Tuning a nanobody against CutA

The target is the periplasmic divalent cation tolerance protein CutA.

Target sequence: MTMPDSPTTARTDCLLVITTVDDRTLADDLAQELVEQRLAACVHILGAGRSVYRWQEEVEDAEEHTLLIKTSAPSYDSLQDWLAQRHPYETPELIALPITQGLPDYLDWIRQCTR

Starting nanobody, numbered sequentially along the chain: QVQLQESGGGLVQAGGSLRLSCAKSGRTSDIHATGWFRQAPGKEREFVAAITDKTGYTNYADSVKGRFTILRDKGMNTAYLQMNSLEPEDTAVYYCAAGRVRHLRSSRWDFWGQGTQVTVSS

A model of the two together, with the target as the first chain:
């Protein structure tokens, strides 16, 4: 009798990184630079959304733009350092999710763009 | 614990310039950003400009872009608002704000100055 393991997630060496900013011009500038520096293959900017969060014991909200950043695992530490230095927030949202599957040619493209 | 003091307000003719200063004293290590707000008679206080200490990133209200510049003096705990091409609609009490904010356009800032009057005559 075999019991199912805890869910296991197949992973590629590609990542989806998420960050947010409250200024469209900054979002555009970050996206352009990330690709130019080969820290990301692609950055997709979602239009303004509403964030609700707790800050210093108060619940606040703000309009923010979300950056969906496609990159490779070898590039992540450089990407994180670069973003942390340039992001205006004291505690920026900067998280990575593993890409478990993808079109092989697309994943290869991500790797080539970010080395 | 932190005190903010504005200066540099006054009367100026339309098309003129003024530079506001915000001197910060006390426990300034708690300050991550500095901003300027203004309030005209009968209106709500509105955001003008802000700058972060970490990166020097700036954000401006649309109504002042291209005319106003926020600056900081790294060594003197002072922020400035250079106001050029002033218009009568810029007439307001200008407030300096400072603190730890998650977003530069936040309306919730930890410390506020007393305000300085700017009057632009036609």

Every structure and every effect on binding here is computed rather than measured.

Problem: What is the expected binding outcome of Val101Ala, in the binder's CDR3, relative to the starting baseline?

Solution: Binding is likely impaired, so Val101 stays. Neither version can be placed reliably on the target, leaving no contacts to explain the difference.

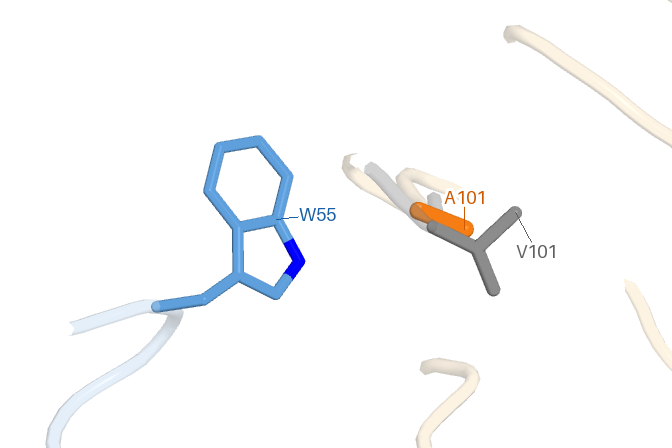
Val101Ala near target Trp55, with the old side chain gray, the new one orange and the target blue. The close-ups each come from a single predicted structure, whose polar contacts are dashed; the text counts only contacts that most of the models share.

Problem: Where does His32Asn/Ser106Thr, in CDR1 and CDR3, land relative to the baseline?

Solution: It is predicted to land above it, and becomes the new baseline. The binder now has a credible pose, with Asn32 hydrogen bonding to target Glu90 and Thr106 grazing target Glu60. An amide is a good donor for a carboxylate, though the gain could come from either mutation.

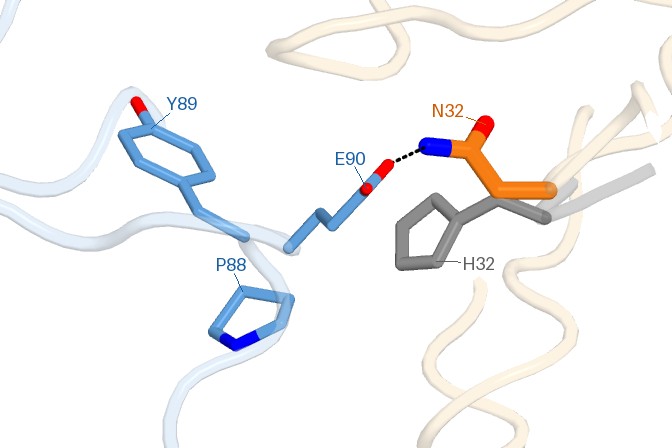
His32Asn beside target Pro88, Tyr89 and Glu90.

Problem: Does Lys54Ser, in CDR2, sacrifice predicted binding strength?

Solution: Yes, a great deal, so Lys54 stays. The lysine hydrogen bonds to the backbone of target Ala84, His87 and Tyr89, whereas the mutant has no dependable pose. Serine is probably too short to replace an ammonium group that can reach several carbonyls at a helix end.

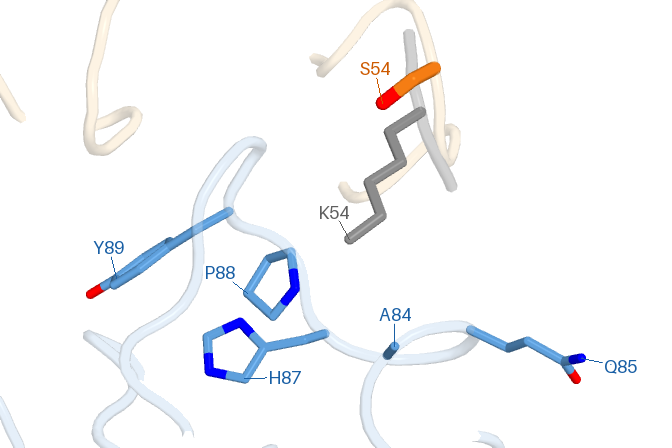
Lys54Ser with target Ala84, His87 and Tyr89.

Problem: How does Gly56Asp, in CDR2, alter the interaction with the target?

Solution: The modelled interaction is essentially unaltered, and the baseline keeps glycine. Neither residue makes lasting contact with the target, which may be why the added charge is tolerated.

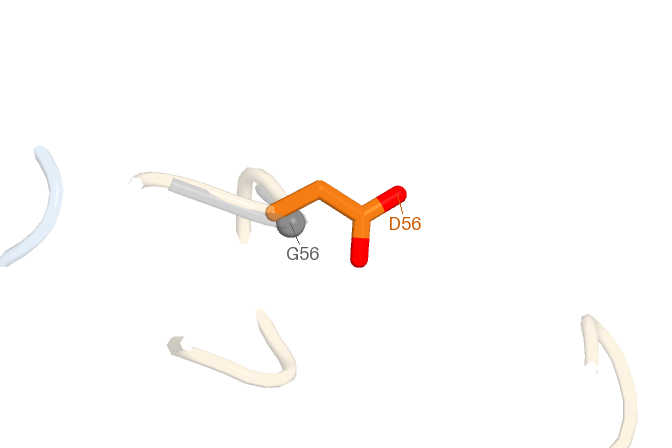
Gly56Asp, with no target residue close enough to draw.

Problem: Should you expect Lys54Arg/Arg102Phe, in CDR2 and CDR3, to boost binding?

Solution: No, expect a steep decline, and the baseline stands. There, Lys54 bonds to the target backbone, while Arg102 lies against target Tyr53, Trp55 and Tyr89 and forms a salt bridge with Glu64. The mutant's pose is uncertain. Phenylalanine cannot form that bridge and arginine may fit the lysine's site poorly, but the two effects cannot be separated.

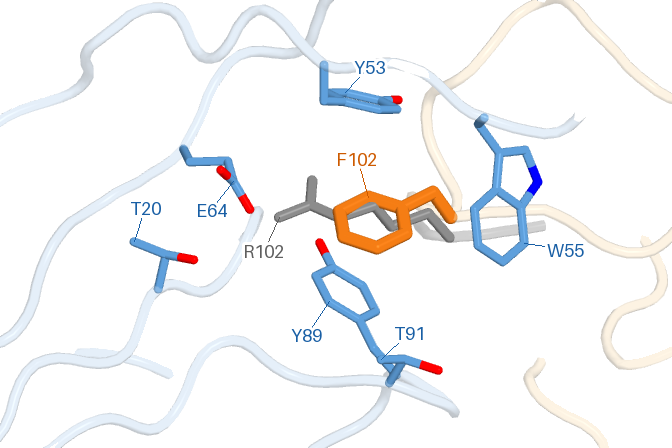
Arg102Phe among target Tyr53, Trp55, Glu64 and Tyr89.

Problem: What binding outcome is expected for Leu104Asp/Arg105Lys, both in CDR3?

Solution: Binding is likely much impaired, and both mutations are dropped. Leu104 only brushes target Asp22 and Arg105 has no stable partner, yet the mutant loses its reliable pose. Repulsion between the new aspartate and target Asp22 is one plausible cause.

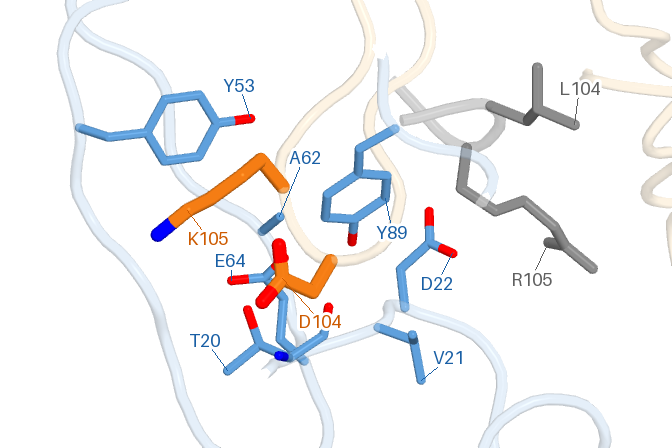
Leu104Asp/Arg105Lys laid onto the earlier pose, near target Asp22, Tyr53 and Glu64.

Problem: Where does the CDR3 mutant Arg100Lys/Leu104Tyr land against the baseline?

Solution: It is predicted to fall below it and is set aside. Like Arg100, Lys100 makes a backbone hydrogen bond to target Trp55 and rests against Gln56, but the salt bridge to target Glu90 is gone. Tyr104, like leucine, only skims target Asp22. Arginine's reach may matter beyond its charge, although the tyrosine could contribute.

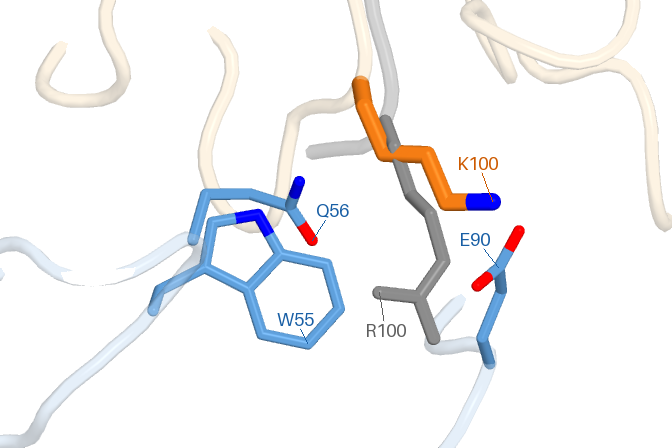
Arg100Lys with target Trp55, Gln56 and Glu90.

Problem: Does Thr55Asn/Ser107Gly, in CDR2 and CDR3, sacrifice predicted strength?

Solution: No, predicted strength improves, and both mutations join the baseline. Thr55 simply leans on target Arg86, whereas Asn55 hydrogen bonds to the backbone of target Gln85, Arg86 and His87. Binder position 107 has no persistent contact either way, and binder Arg108 loses its packing against target Glu58. The amide's fit to the helix end is the likelier explanation, though it is not tested alone.

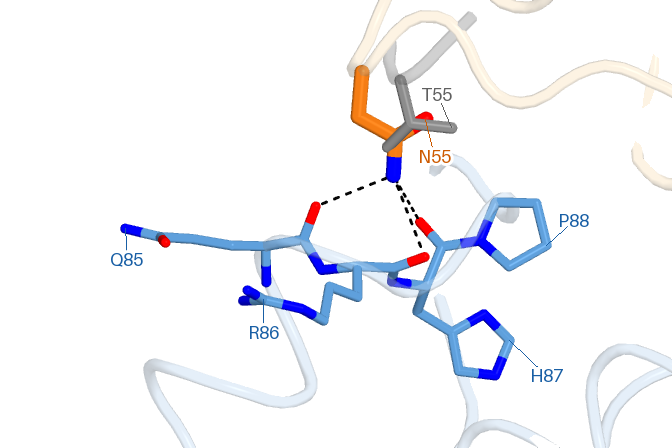
Thr55Asn beside target Gln85, Arg86 and His87.

Problem: How does Asp110Gln, in CDR3, alter the interaction?

Solution: The modelled interaction is enhanced, and Gln110 is carried forward. Neither residue steadily touches the target, but binder Arg108 regains its contact with target Glu58. Removing a negative charge may help the loop approach this acidic surface.

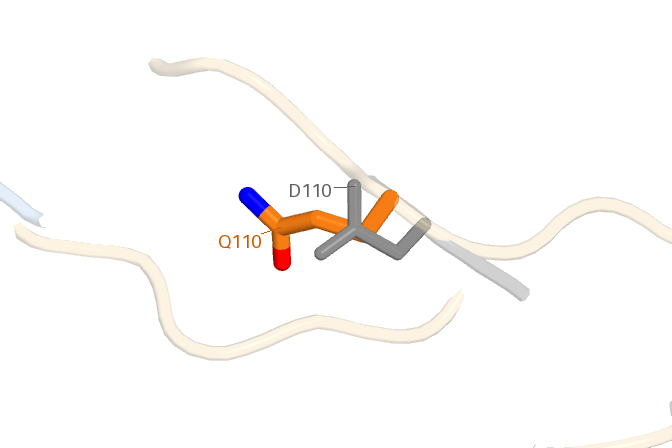
Asp110Gln, with no target residue within drawing range.

Problem: Should you expect Ser29Asp/Gly56Asp, in CDR1 and CDR2, to boost binding?

Solution: No, expect little change, and the baseline is retained. Neither position engages the target consistently, before or after. Binder Asn59 loses its hydrogen bond to target Asp23, apparently at little cost.

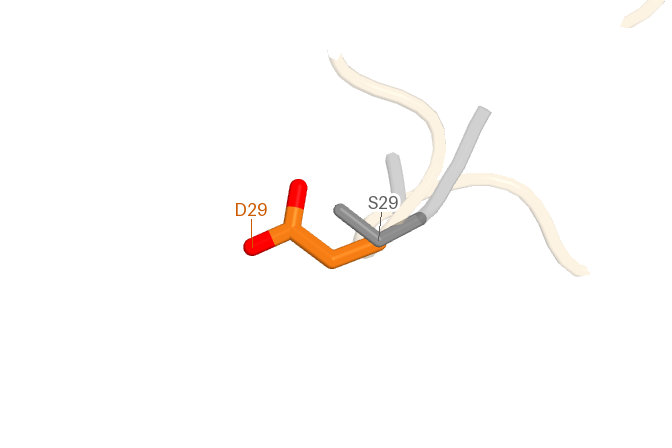
Ser29Asp, with no target residue near enough to show.

Problem: What is the expected binding outcome of Arg100Asp/Arg102Phe, in CDR3?

Solution: Binding is likely far weaker, so both arginines stay. In the baseline, Arg100 pairs with target Glu90 and Arg102 sits against target Tyr53, Trp55 and Tyr89. The mutant cannot be placed with confidence. Aspartate probably turns attraction into repulsion, and the phenylalanine may add to the damage.

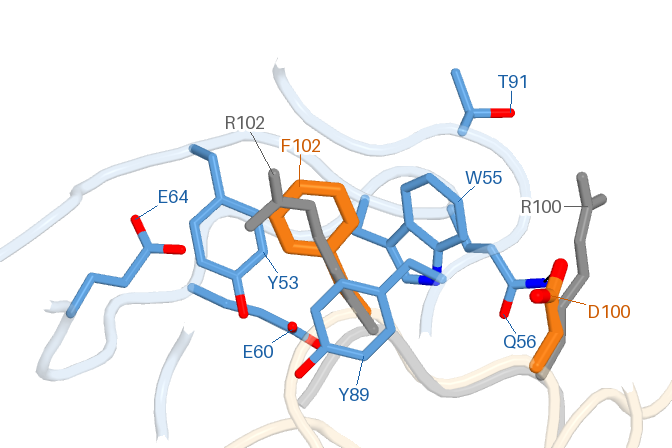
Arg100Asp/Arg102Phe with target Tyr53, Trp55, Gln56 and Tyr89.

Problem: Where does Arg100Leu/Arg108Ala, also in CDR3, land?

Solution: It is predicted to land far below the baseline and is discarded. Leu100 preserves the backbone bond to target Trp55 and the contact with Gln56, but cannot pair with Glu90. Arg108 lies along target Glu58 and Glu60, while alanine scarcely reaches Glu60. Hydrogen bonds also vanish from binder Asn32 to target Glu90, leaving only packing, and from binder Tyr57 and Asn59 to target Asp23. Removing two positive charges from this acidic site plausibly loosens the whole interface.

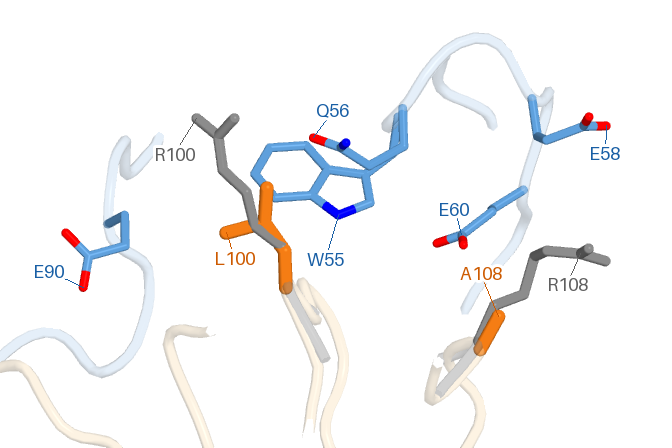
Arg100Leu/Arg108Ala with target Trp55, Glu58, Glu60 and Glu90.

Problem: Does Asn32Asp/Leu104Gly, in CDR1 and CDR3, sacrifice predicted strength?

Solution: Yes, heavily, and neither mutation is kept. Asn32 hydrogen bonds to target Glu90 and Leu104 lightly touches target Asp22, but the mutant has no trustworthy pose. Aspartate replaces a donor with a charge that should repel Glu90, and glycine may also make CDR3 too flexible.

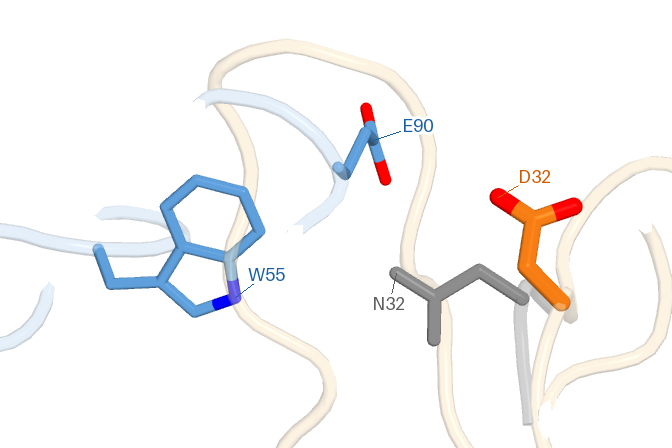
Asn32Asp laid onto the earlier pose, near target Trp55 and Glu90.

Problem: How does Asn55Ser/Arg100Glu, in CDR2 and CDR3, alter the interaction?

Solution: The modelled interaction is greatly diminished, so the baseline holds. No convincing pose remains. Serine may fall short of the target backbone that Asn55 bonds to, and glutamate would face target Glu90 with a like charge. Either or both could be responsible.

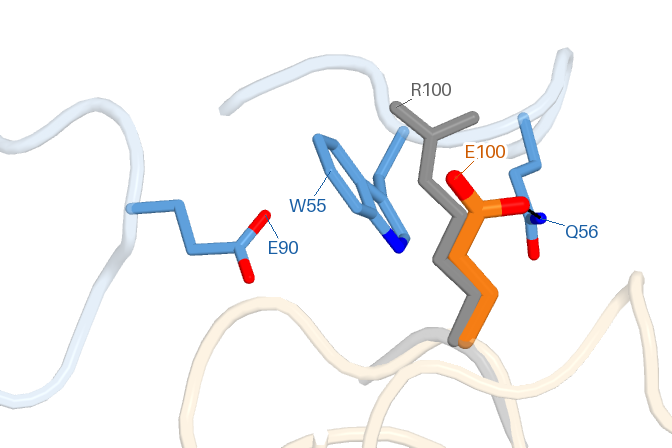
Arg100Glu near target Trp55, Gln56 and Glu90.

Problem: Should you expect a binding boost from Thr52Arg/Arg100Gly, in CDR2 and CDR3?

Solution: No, expect a large drop, and the mutant is rejected. Its placement is uncertain. Glycine removes the side chain that meets target Gln56 and Glu90, while a bulky arginine may crowd the spot where Thr52 just reaches target Pro88.

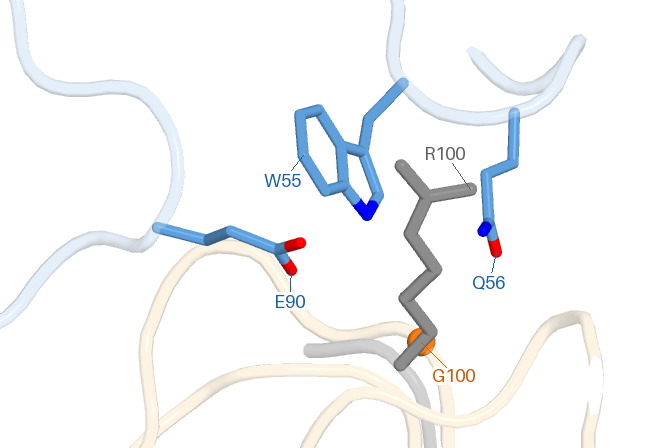
Arg100Gly beside target Trp55, Gln56 and Glu90.

Problem: What binding outcome is expected for Asn55Asp, in CDR2?

Solution: Binding is likely severely impaired, so Asn55 stays. Its hydrogen bonds to the backbone of target Gln85, Arg86 and His87 give way to a faint touch on Gln85. Binder Tyr57 and Asn59 lose their bonds to target Asp23, as does binder His103 to target Asp22, although binder Arg108 gains a backbone bond to target Glu60. Aspartate has asparagine's shape but cannot donate hydrogen bonds, so the carbonyls at the helix end probably repel it.

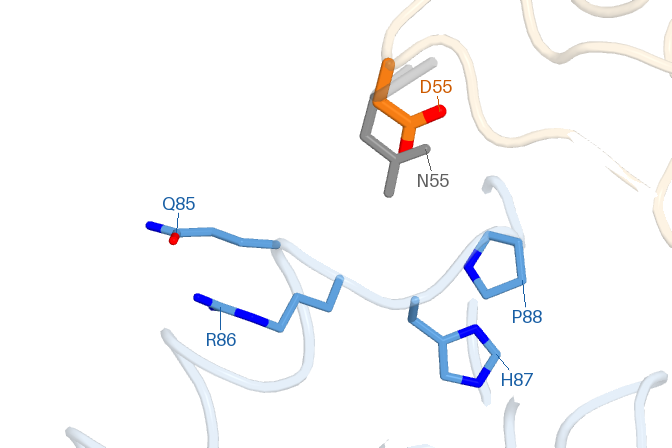
Asn55Asp with target Gln85, Arg86 and His87.

Problem: Where does Arg102Ser, in CDR3, land relative to the baseline?

Solution: The prediction puts it far below, and Arg102 is retained. Serine still touches target Tyr53 and Trp55 and adds hydrogen bonds to Tyr53 and Glu60, but loses Tyr89. Binder His103 trades its bonds to target Asp22 and Tyr89 for one to Glu64. Binder Asn32 loses its bond to target Glu90, while binder Lys54 settles against target Tyr89 and Glu90. The new contacts apparently cannot replace a long cation lying among aromatic rings.

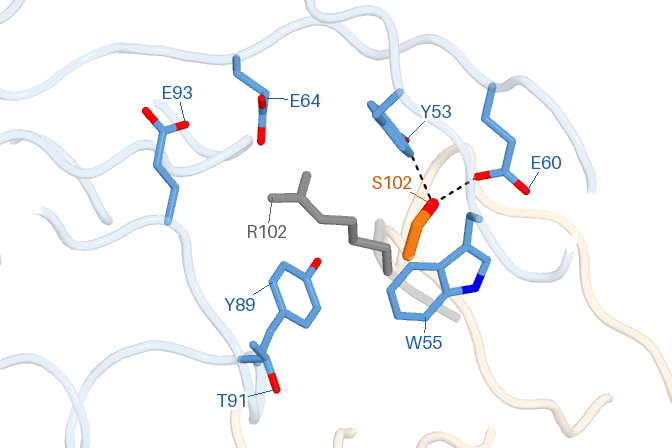
Arg102Ser among target Tyr53, Trp55, Glu60 and Tyr89.

The best design overall carries His32Asn/Thr55Asn/Ser106Thr/Ser107Gly/Asp110Gln. It is predicted to bind far better than the start, with moderate confidence in the modelled interface.

Final sequence: QVQLQESGGGLVQAGGSLRLSCAKSGRTSDINATGWFRQAPGKEREFVAAITDKNGYTNYADSVKGRFTILRDKGMNTAYLQMNSLEPEDTAVYYCAAGRVRHLRTGRWQFWGQGTQVTVSS

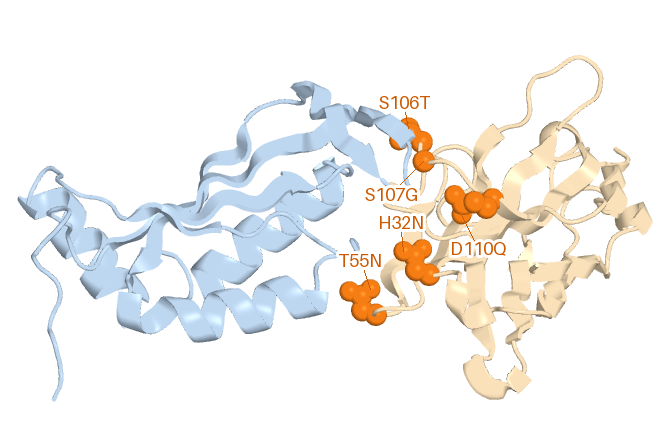
The final complex, with the target pale blue, the binder pale orange and side chains that differ from the start as orange spheres.

The predictions favor a binder that brings hydrogen bond donors and positive charge to this acidic site. In CDR2, that means a long lysine at 54 and a neutral amide at 55 for the target backbone between Ala84 and Tyr89. Binder Tyr57 and Asn59 bond to target Asp23, and the tyrosine also covers target Leu26 and Pro88, though neither position is tested by mutation.

Target Glu90 appears best served by the binder's Asn32 and Arg100, and the target's aromatic Tyr53, Trp55 and Tyr89 by Arg102. Binder His103, also untested, bonds to target Asp22 and Tyr89, while binder Arg108 lies along target Glu58 and Glu60.

The predictions disfavor cutting binder Lys54 or Arg102 back to serine, or placing aspartate at 55. On the evidence of paired mutations, they also argue against replacing Arg100 and against acids at 32 or 104. Added acids seem tolerated at 29 and 56, which make no lasting target contact, but at 110 neutral glutamine is preferred even without one.